# Fitting an antibody to an XRE family regulator

Charged and greasy side chains sit close together on this patch of an XRE family transcriptional regulator from Pseudomonadota. An antibody Fv must cover the leucines and valine without stranding the nearby arginines and acids away from water. Nothing here was measured: every structure and every effect on binding is a model's prediction.

Target: MSNAKKTPRQELAERLRGAREYLGLSQDEVAVAMQLSRPSVTLMESGGRKIEATELDRLAKLYRVSVEYLLSGREPEDTEPKQFAFLARAVKGLSESDVQEVARFAEFLKKSPK

Starting Fv: VH: QVQLQESGPGLVKPSETLSLTCTVSGGSISSSNYYWGWIRQPPGKGLEWIGSILYDGYSYYNPSLKSRVTISVDTSKNQFSLKMNSMTAADTAVYYCARPDGSGLGPLMAILGGPLDYWGQGTLVTVSS VL: QSALTQPPSVSGAPGQRVAISCTGSSANIRLSDRVHWYQQLPRTAPKLLIYGNSNRPSGVPDRFSGSQSGTSASLVITGLQPEDEADYFCQSVDFRNLAGVFGTGTKVTVL

The predicted pose of the binder on its target:
Amino acid sequence: MSNAKKTPRQELAERLRGAREYLGLSQDEVAVAMQLSRPSVTLMESGGRKIEATELDRLAKLYRVSVEYLLSGREPEDTEPKQFAFLARAVKGLSESDVQEVARFAEFLKKSPK
Amino acid sequence: QVQLQESGPGLVKPSETLSLTCTVSGGSISSSNYYWGWIRQPPGKGLEWIGSILYDGYSYYNPSLKSRVTISVDTSKNQFSLKMNSMTAADTAVYYCARPDGSGLGPLMAILGGPLDYWGQGTLVTVSS
Amino acid sequence: QSALTQPPSVSGAPGQRVAISCTGSSANIRLSDRVHWYQQLPRTAPKLLIYGNSNRPSGVPDRFSGSQSGTSASLVITGLQPEDEADYFCQSVDFRNLAGVFGTGTKVTVL
């Protein structure tokens, strides 16, 4: 534990967790959709398991995000409205304090190595 | 008070396309918390979810019907619609529009499983020669 | 794709208690708190009766209650009344097929 900077695998794991939580799915529900065990989904989201290219493509389709977003945290510029669509939907119906918390989470993802 | 009303033909010939419209009154179709769904019920049988849509085009369809179904929204008319191609006798049913309530839900849970708090009266569609 | 299973019918005398089960695969219901129930009176549209397993919308009498445990959900009607004679449907999500699903329906007969 000599460096707090996250690896690409840990960054991917965190984006997977964020996408799942945004959709309101449990790890068990994702496991059903992916035809995987629940422990496999848990390990994907902790960085404890490699994710095969076909699995990553299927997760991207399930979460309706690009593979590029999952790998890098960025969408292609020509998909900008879709890139933030899940955040826009997430803030609707929330209180002002909850909207601020979502906004801080979005800023955290953009600027934090974690 | 929100009201939903289906409109469209009651008789469709085999192989032709069904087109139904649901008119929303007493509320805006452009709400971020409410989704817009189509459900059908063959006479004397149970309910089948066809698909649901949010005003911005976010949509999901029943996989068994997806290849021949399109749901769309016209925000200027406060309406949403159903088109279903290649109708057969098995598609004879009462067709309902309904409103999934997505309040407090993530968008996938809302569109697939939001409670249907308002329903139209239903319109019978018969597929016959 | 997979249906939620309900008994085809249940019956009771006025004032009695009836219970309607709704059963699916463990992934469809067991860990979900999103089971909803609808009442359909003859020749009418369904009406939301219970949402989120156990919540009653405004205007639904407290003799209707819902619960969920494991892979099953239950709708209970206490103090059964003649106007409760209707079809009842549960609703949940099929996470394997990413589809909204309804139960097979239960006819409640008041004797």
């Amino acid at each position: 534990m000599s460096n707090a900077k996250k690896t690409p695998r840990q960054e991917l794991a965190e984006r997977l967790r964020g996408a799942r939580e945004y959709l309101g799915l449990s790890q068990d529900e994702v496991a059903v959709a992916m035809q995987l065990s629940r422990p496999s989904v848990t390990l994907m989201e902790s960085g404890g398991r490699k994710i095969e290219a076909t699995e990553l493509d299927r997760l991207a389709k399930l979460y309706r995000v690009s593979v590029e977003y999952l790998l890098s945290g960025r969408e292609p510029e020509d998909t900008e409205p879709k890139q933030f669509a899940f955040l826009a939907r997430a803030v609707k119906g929330l209180s002002e304090s909850d909207v601020q918390e979502v906004a801080r989470f979005a800023e955290f993802l953009k600027k934090s190595p974690k | 008070q929100v009201q939903l009303q289906e409109s469209g033909p009651g008789l469709v010939k085999p192989s032709e396309t069904l087109s139904l419209t649901c008119t929303v009154s007493g509320g805006s179709i452009s709400s971020s918390n409410y989704y817009w769904g189509w459900i059908r019920q063959p006479p004397g049988k149970g309910l089948e979810w066809i698909g649901s849509i949010l005003y911005d085009g976010y949509s999901y369809y029943n996989p068994s019907l997806k290849s021949r179904v399109t749901i769309s929204v016209d925000t200027s008319k406060n309406q949403f619609s159903l088109k279903m191609n290649s109708m057969t006798a098995a598609d004879t049913a009462v067709y309902y529009c309904a409103r999934p309530d997505g309040s407090g839900l993530g968008p996938l849970m809302a569109i697939l499983g939001g409670p249907l708090d308002y329903w139209g009266q239903g319109t019978l569609v018969t597929v016959s020669s | 794709q997979s249906a939620l299973t309900q008994p085809p019918s249940v019956s009771g005398a006025p004032g009695q208690r009836v219970a309607i089960s709704c059963t699916g695969s463990s992934a469809n219901i067991r860990l979900s708190d999103r089971v909803h129930w609808y009442q359909q009176l003859p020749r009418t549209a369904p009406k939301l009766l219970i949402y989120g397993n156990s919540n009653r919308p405004s205007g639904v009498p407290d003799r209707f209650s819902g619960s969920q445990s494991g892979t099953s959900a239950s709708l209970v009607i206490t103090g059964l009344q003649p106007e409760d004679e209707a079809d009842y449907f549960c609703q949940s999500v099929d996470f394997r097929n990413l589809a909204g699903v309804f139960g097979t329906g239960t006819k409640v007969t008041v004797l």

Numbering runs sequentially along each chain, not by an antibody convention. Each trial mutates the parent sequence, the best design so far.

## Trial 1: heavy Y58W, light A27W

Heavy Tyr58, in CDR-H2, rests against target Arg89, and light Ala27, in CDR-L1, against target Val32. Modeling suggests that, with both turned to tryptophan, the binder loses affinity. No reliable pose emerges; either large ring might crowd its site.

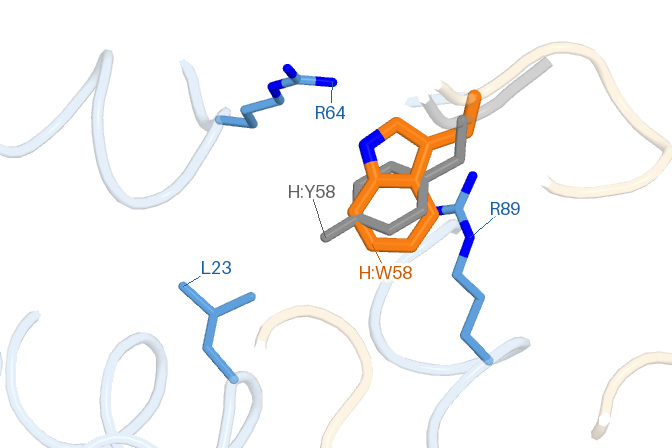
Heavy Y58W, overlaid on the parent's pose near target Leu23, Arg64 and Arg89, with the old side chain gray, the new orange and the target blue. These views use one predicted model apiece and draw its polar contacts as dashes; the description keeps to bonds found in a majority of the models.

## Trial 2: heavy S32R/Y60H, light F95L

Heavy Ser32 grazes target Lys92, heavy Tyr60 packs and hydrogen-bonds with target Arg64, and light Phe95 covers target Leu25, Glu29 and Val32. This variant is predicted to bind less tightly than its parent. Its placement is uncertain, but shrinking both aromatics could cost packing, and the new arginine might repel the lysine.

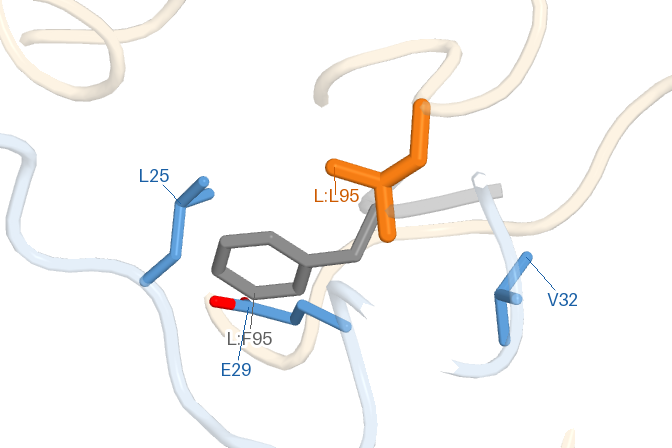
Light F95L with target Leu25, Glu29 and Val32.

## Trial 3: heavy L54G/Y55D/G106L

Heavy Leu54 leans on target Arg89, heavy Tyr55 brushes target Lys92, and heavy Gly106, in CDR-H3, skims target Tyr22, Leu23 and Gly24. Following these mutations, modeled binding is weaker. The model settles on no pose. Plausibly CDR-H2 loses useful surface while CDR-H3 gains awkward bulk.

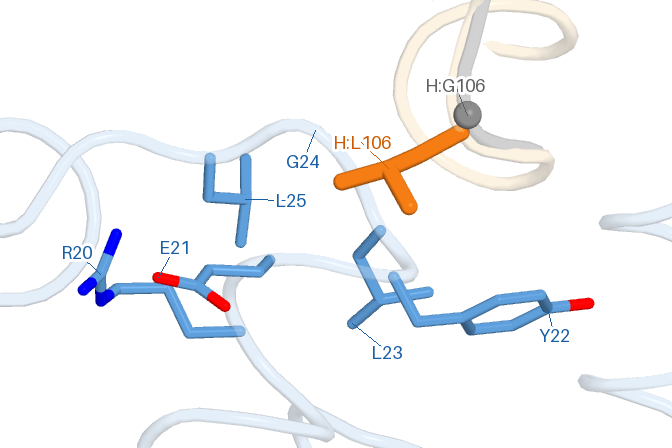
Heavy G106L, overlaid on the parent's pose near target Tyr22, Leu23 and Gly24.

## Trial 4: heavy G106S, light S32T

Heavy Gly106 lies just against target Tyr22 to Gly24, and light Ser32 just reaches target Glu29. Given these small additions, the model expects diminished binding, with no dependable pose. Both replacements of Gly106 accompany losses, so the loop may need glycine's backbone freedom.

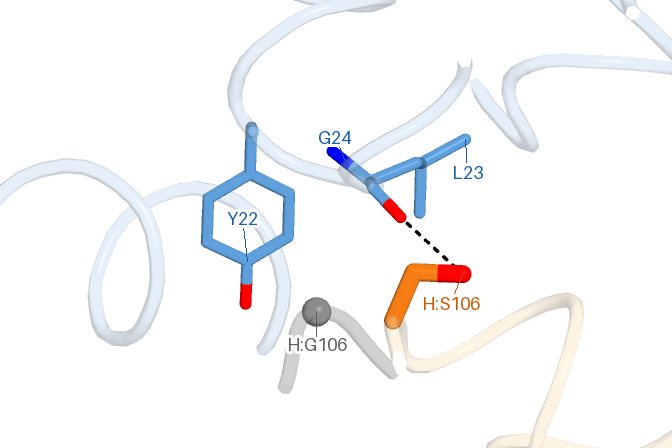
Heavy G106S with target Tyr22, Leu23 and Gly24.

## Trial 5: heavy L108V/M109K, light G100A

Heavy Leu108 sits on target Leu23 and Leu25, heavy Met109 lies against target Gly24, and light Gly100 has no lasting contact. This variant's predicted binding is stronger than the parent's, and it becomes the parent sequence.

Heavy Val108 still meets both leucines. Heavy Lys109 hydrogen-bonds to the target Gly24 backbone and forms a salt bridge with target Glu29, while light Ala100 stays out of contact. Heavy Tyr58 picks up packing on target Arg64, although heavy Tyr60 loses its hydrogen bond there. The lysine is the likeliest contributor, since it matches methionine's reach and adds a charged tip for the carbonyl and acid.

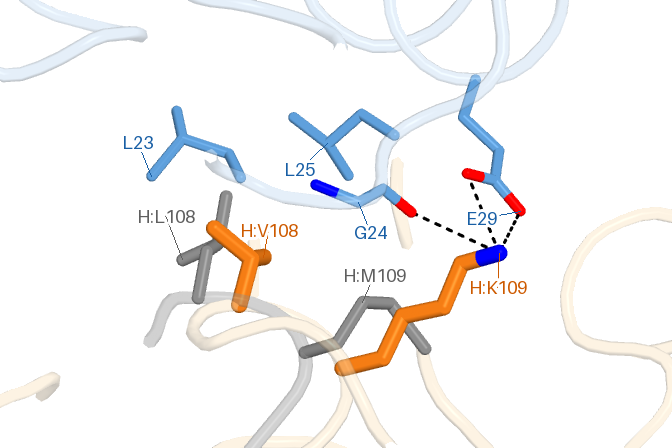
Heavy L108V/M109K with target Leu23, Gly24, Leu25 and Glu29.

## Trial 6: heavy Y58R/Y60E, light L31A

Both heavy tyrosines contact target Arg64, with Tyr58 also on target Arg89; light Leu31 spans target Asp28, Glu29 and Val32. Modeling suggests that these mutations cost a great deal of affinity, leaving no credible pose. Glutamate could pair with an arginine, but that probably cannot offset lost packing and a new positive charge nearby.

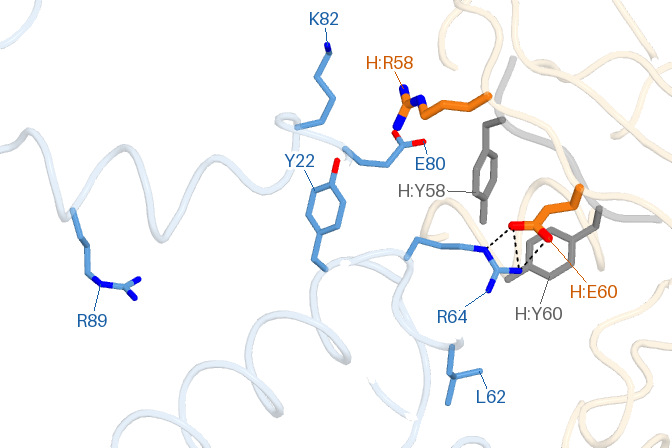
Heavy Y58R/Y60E with target Tyr22, Leu62, Arg64 and Arg89.

## Trial 7: heavy Y58F/G104N

Heavy Tyr58 touches target Arg64 and Arg89, whereas heavy Gly104 has no steady partner. The variant is predicted to bind more tightly and becomes the parent sequence.

Heavy Phe58 keeps only the Arg89 contact, and heavy Asn104 makes none that persists. A backbone-to-backbone hydrogen bond appears between heavy Val108 and target Leu23. The ring may be all that Arg89 needs, or the asparagine may help by reshaping CDR-H3.

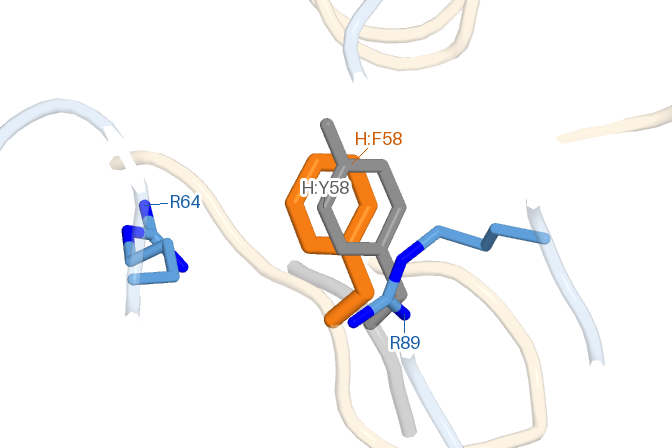
Heavy Y58F with target Arg64 and Arg89.

## Trial 8: heavy P107V, light L31W

Heavy Pro107 nestles against target Leu23, and light Leu31 against target Asp28, Glu29 and Val32. Following both mutations, the binder is expected to bind far more weakly, and its position is unresolved. Proline may hold the loop in shape, and leucine may fit where alanine is too small and tryptophan too large.

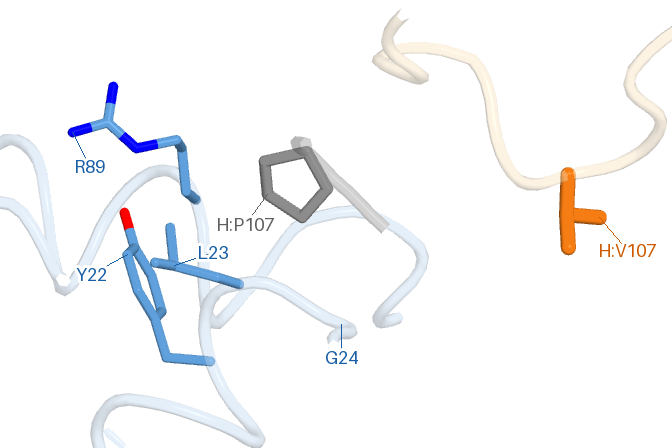
Heavy P107V, overlaid on the parent's pose near target Tyr22, Leu23, Gly24 and Arg89.

## Trial 9: heavy D101N, light R96I

Heavy Asp101 has no stable target contact; light Arg96, in CDR-L3, packs and hydrogen-bonds with target Gln35. Given this pair, the model expects greatly diminished binding. Light Ile96 meets target Val32 instead, light Phe95 loses target Leu25, and heavy Asn101 stays apart. The greasy contact may be a poor trade for the polar one, or Asp101 may support its own loop.

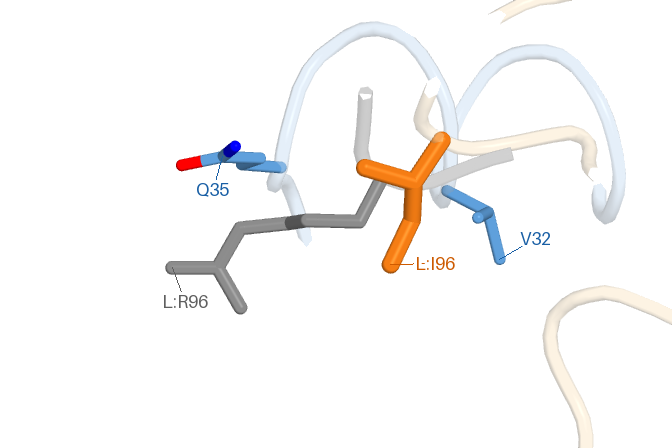
Light R96I with target Val32 and Gln35.

## Trial 10: heavy Y35R/S59Q

Heavy Tyr35 grazes target Lys92, and the heavy Ser59 backbone hydrogen-bonds to target Arg64. This variant's computed binding is much weaker than the parent's. Heavy Gln59 preserves the bond, and heavy Arg35 finds no steady partner. These contacts do not explain so large a drop.

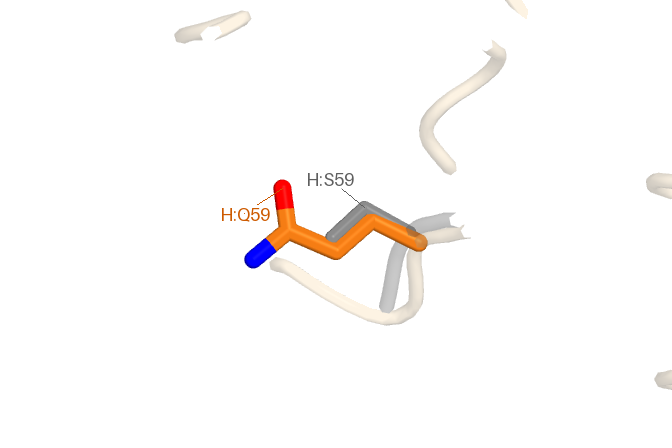
Heavy S59Q, with the parent overlaid on the variant's pose and no target residue near enough to draw.

## Trial 11: heavy N33S, light N97L

Heavy Asn33, in CDR-H1, brushes target Lys92, and light Asn97 makes no regular contact. Modeling suggests that, with these mutations, the binder gains affinity, so the variant becomes the parent sequence. Neither new residue touches the target consistently, which leaves the gain unexplained.

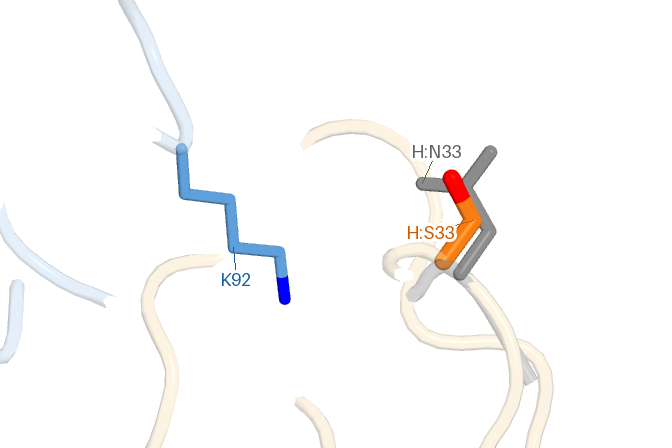
Heavy N33S with target Lys92.

## Trial 12: heavy D56W/P107W

Heavy Asp56, initially salt-bridged to target Arg89, now only skims it, Ala85 and Ala88. Heavy Pro107 rests on target Leu23 and Arg89. The variant is predicted to bind less tightly than its parent.

Yet heavy Trp56 packs against target Ala88, and heavy Trp107 spreads over target Tyr22, Leu23, Ala88, Val91 and Lys92, with a backbone hydrogen bond to Leu23. As with valine, losing proline's rigidity may be the cost, one that wider contact does not repay.

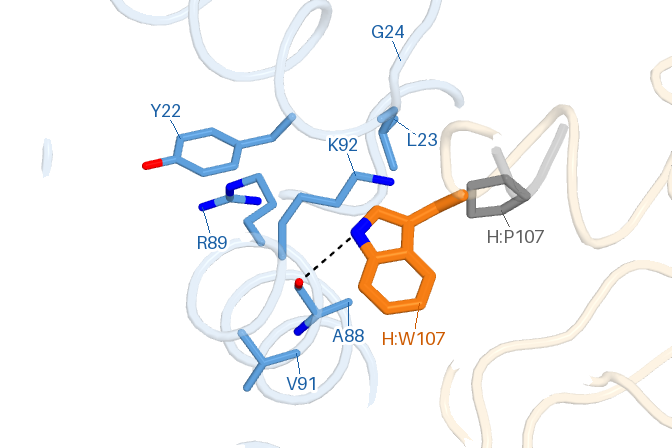
Heavy P107W with target Tyr22, Leu23, Ala88, Val91 and Lys92.

## Trial 13: heavy F58R, light R96I

Heavy Phe58 lies on target Arg89, while light Arg96 now only grazes target Val32. Following these mutations, modeled binding is far weaker, with no trustworthy pose. Each new residue has featured in an earlier large loss; repulsion between heavy Arg58 and the target's arginines is one plausible cause.

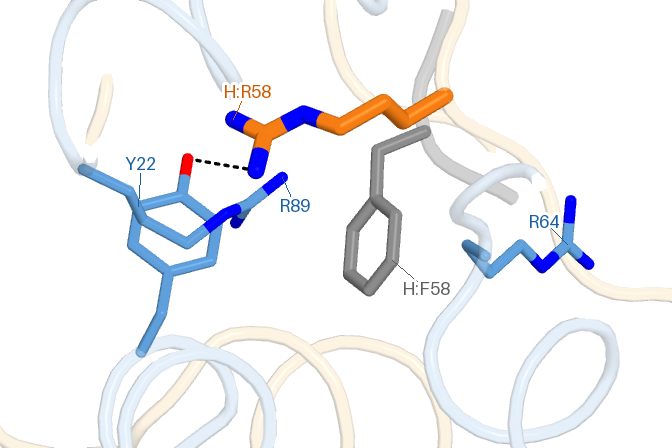
Heavy F58R with target Tyr22, Arg64 and Arg89.

## Trial 14: heavy F58Y, light F95W

Heavy Phe58 contacts target Arg89, and light Phe95 target Glu29 and Val32. Given these larger aromatics, the model expects sharply diminished binding. Heavy Tyr58 moves to target Arg64, light Trp95 adds target Leu25, and heavy Lys109 stops packing against Glu29. The tryptophan may crowd that lysine, though the restored hydroxyl could also contribute.

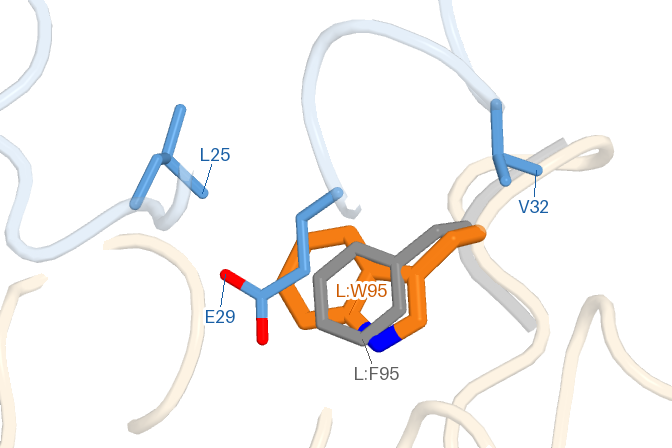
Light F95W with target Leu25, Glu29 and Val32, the parent overlaid on the variant's pose.

## Trial 15: heavy Y60R/G102N

Heavy Tyr60 leans on target Arg64, and heavy Gly102 just reaches target Lys92. This variant's predicted binding is much weaker than the parent's, and no convincing pose is found. Histidine, glutamate and arginine at position 60 all accompany losses, suggesting that tyrosine's broad ring matters more than charge.

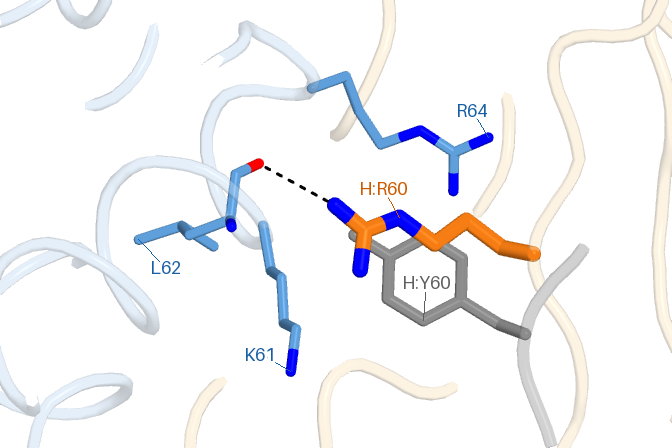
Heavy Y60R with target Lys61, Leu62 and Arg64.

## What this target wants

The best design comes from trial 11 and carries heavy N33S/Y58F/G104N/L108V/M109K and light N97L/G100A. It is predicted to bind far better than the starting Fv, with a confidently modeled interface.

Final Fv: VH: QVQLQESGPGLVKPSETLSLTCTVSGGSISSSSYYWGWIRQPPGKGLEWIGSILYDGFSYYNPSLKSRVTISVDTSKNQFSLKMNSMTAADTAVYYCARPDGSNLGPVKAILGGPLDYWGQGTLVTVSS VL: QSALTQPPSVSGAPGQRVAISCTGSSANIRLSDRVHWYQQLPRTAPKLLIYGNSNRPSGVPDRFSGSQSGTSASLVITGLQPEDEADYFCQSVDFRLLAAVFGTGTKVTVL

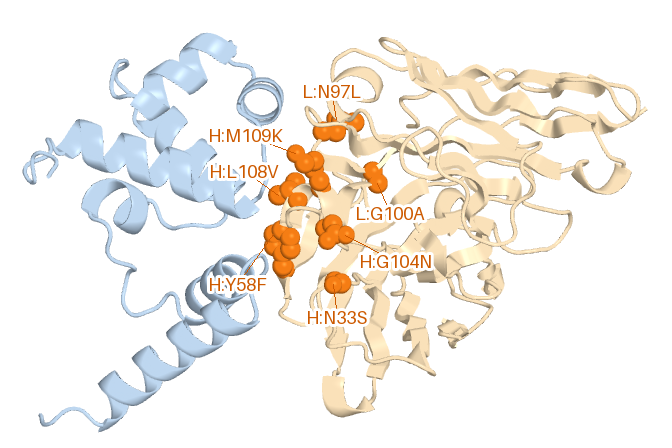
The final complex, with the target pale blue, the binder pale orange and the mutated side chains as orange spheres.

Every trial combines mutations, so preferences at single positions remain inferences. In CDR-H3, the predictions favor heavy Gly106 and Pro107 shaping the loop against target Leu23, a compact hydrophobic heavy Val108 on target Leu23 and Leu25, and a positive heavy Lys109 reaching the target Gly24 backbone and Glu29.

In CDR-H2, they favor neutral rings against the target's arginines: heavy Phe58 on Arg89 and heavy Tyr60 on Arg64, which also bonds to the heavy Ser59 backbone. From the light chain, they favor moderately sized hydrophobic groups: Leu31 over target Asp28, Glu29 and Val32, Phe95 over target Glu29 and Val32, and Leu98 on target Ala33 and Leu62.

The predictions argue against charges at heavy 58 or 60, replacing heavy Gly106 or Pro107, shrinking light Leu31 or Phe95, and putting isoleucine at light 96. Every variant that adds tryptophan also loses predicted affinity, even where it touches more of the target.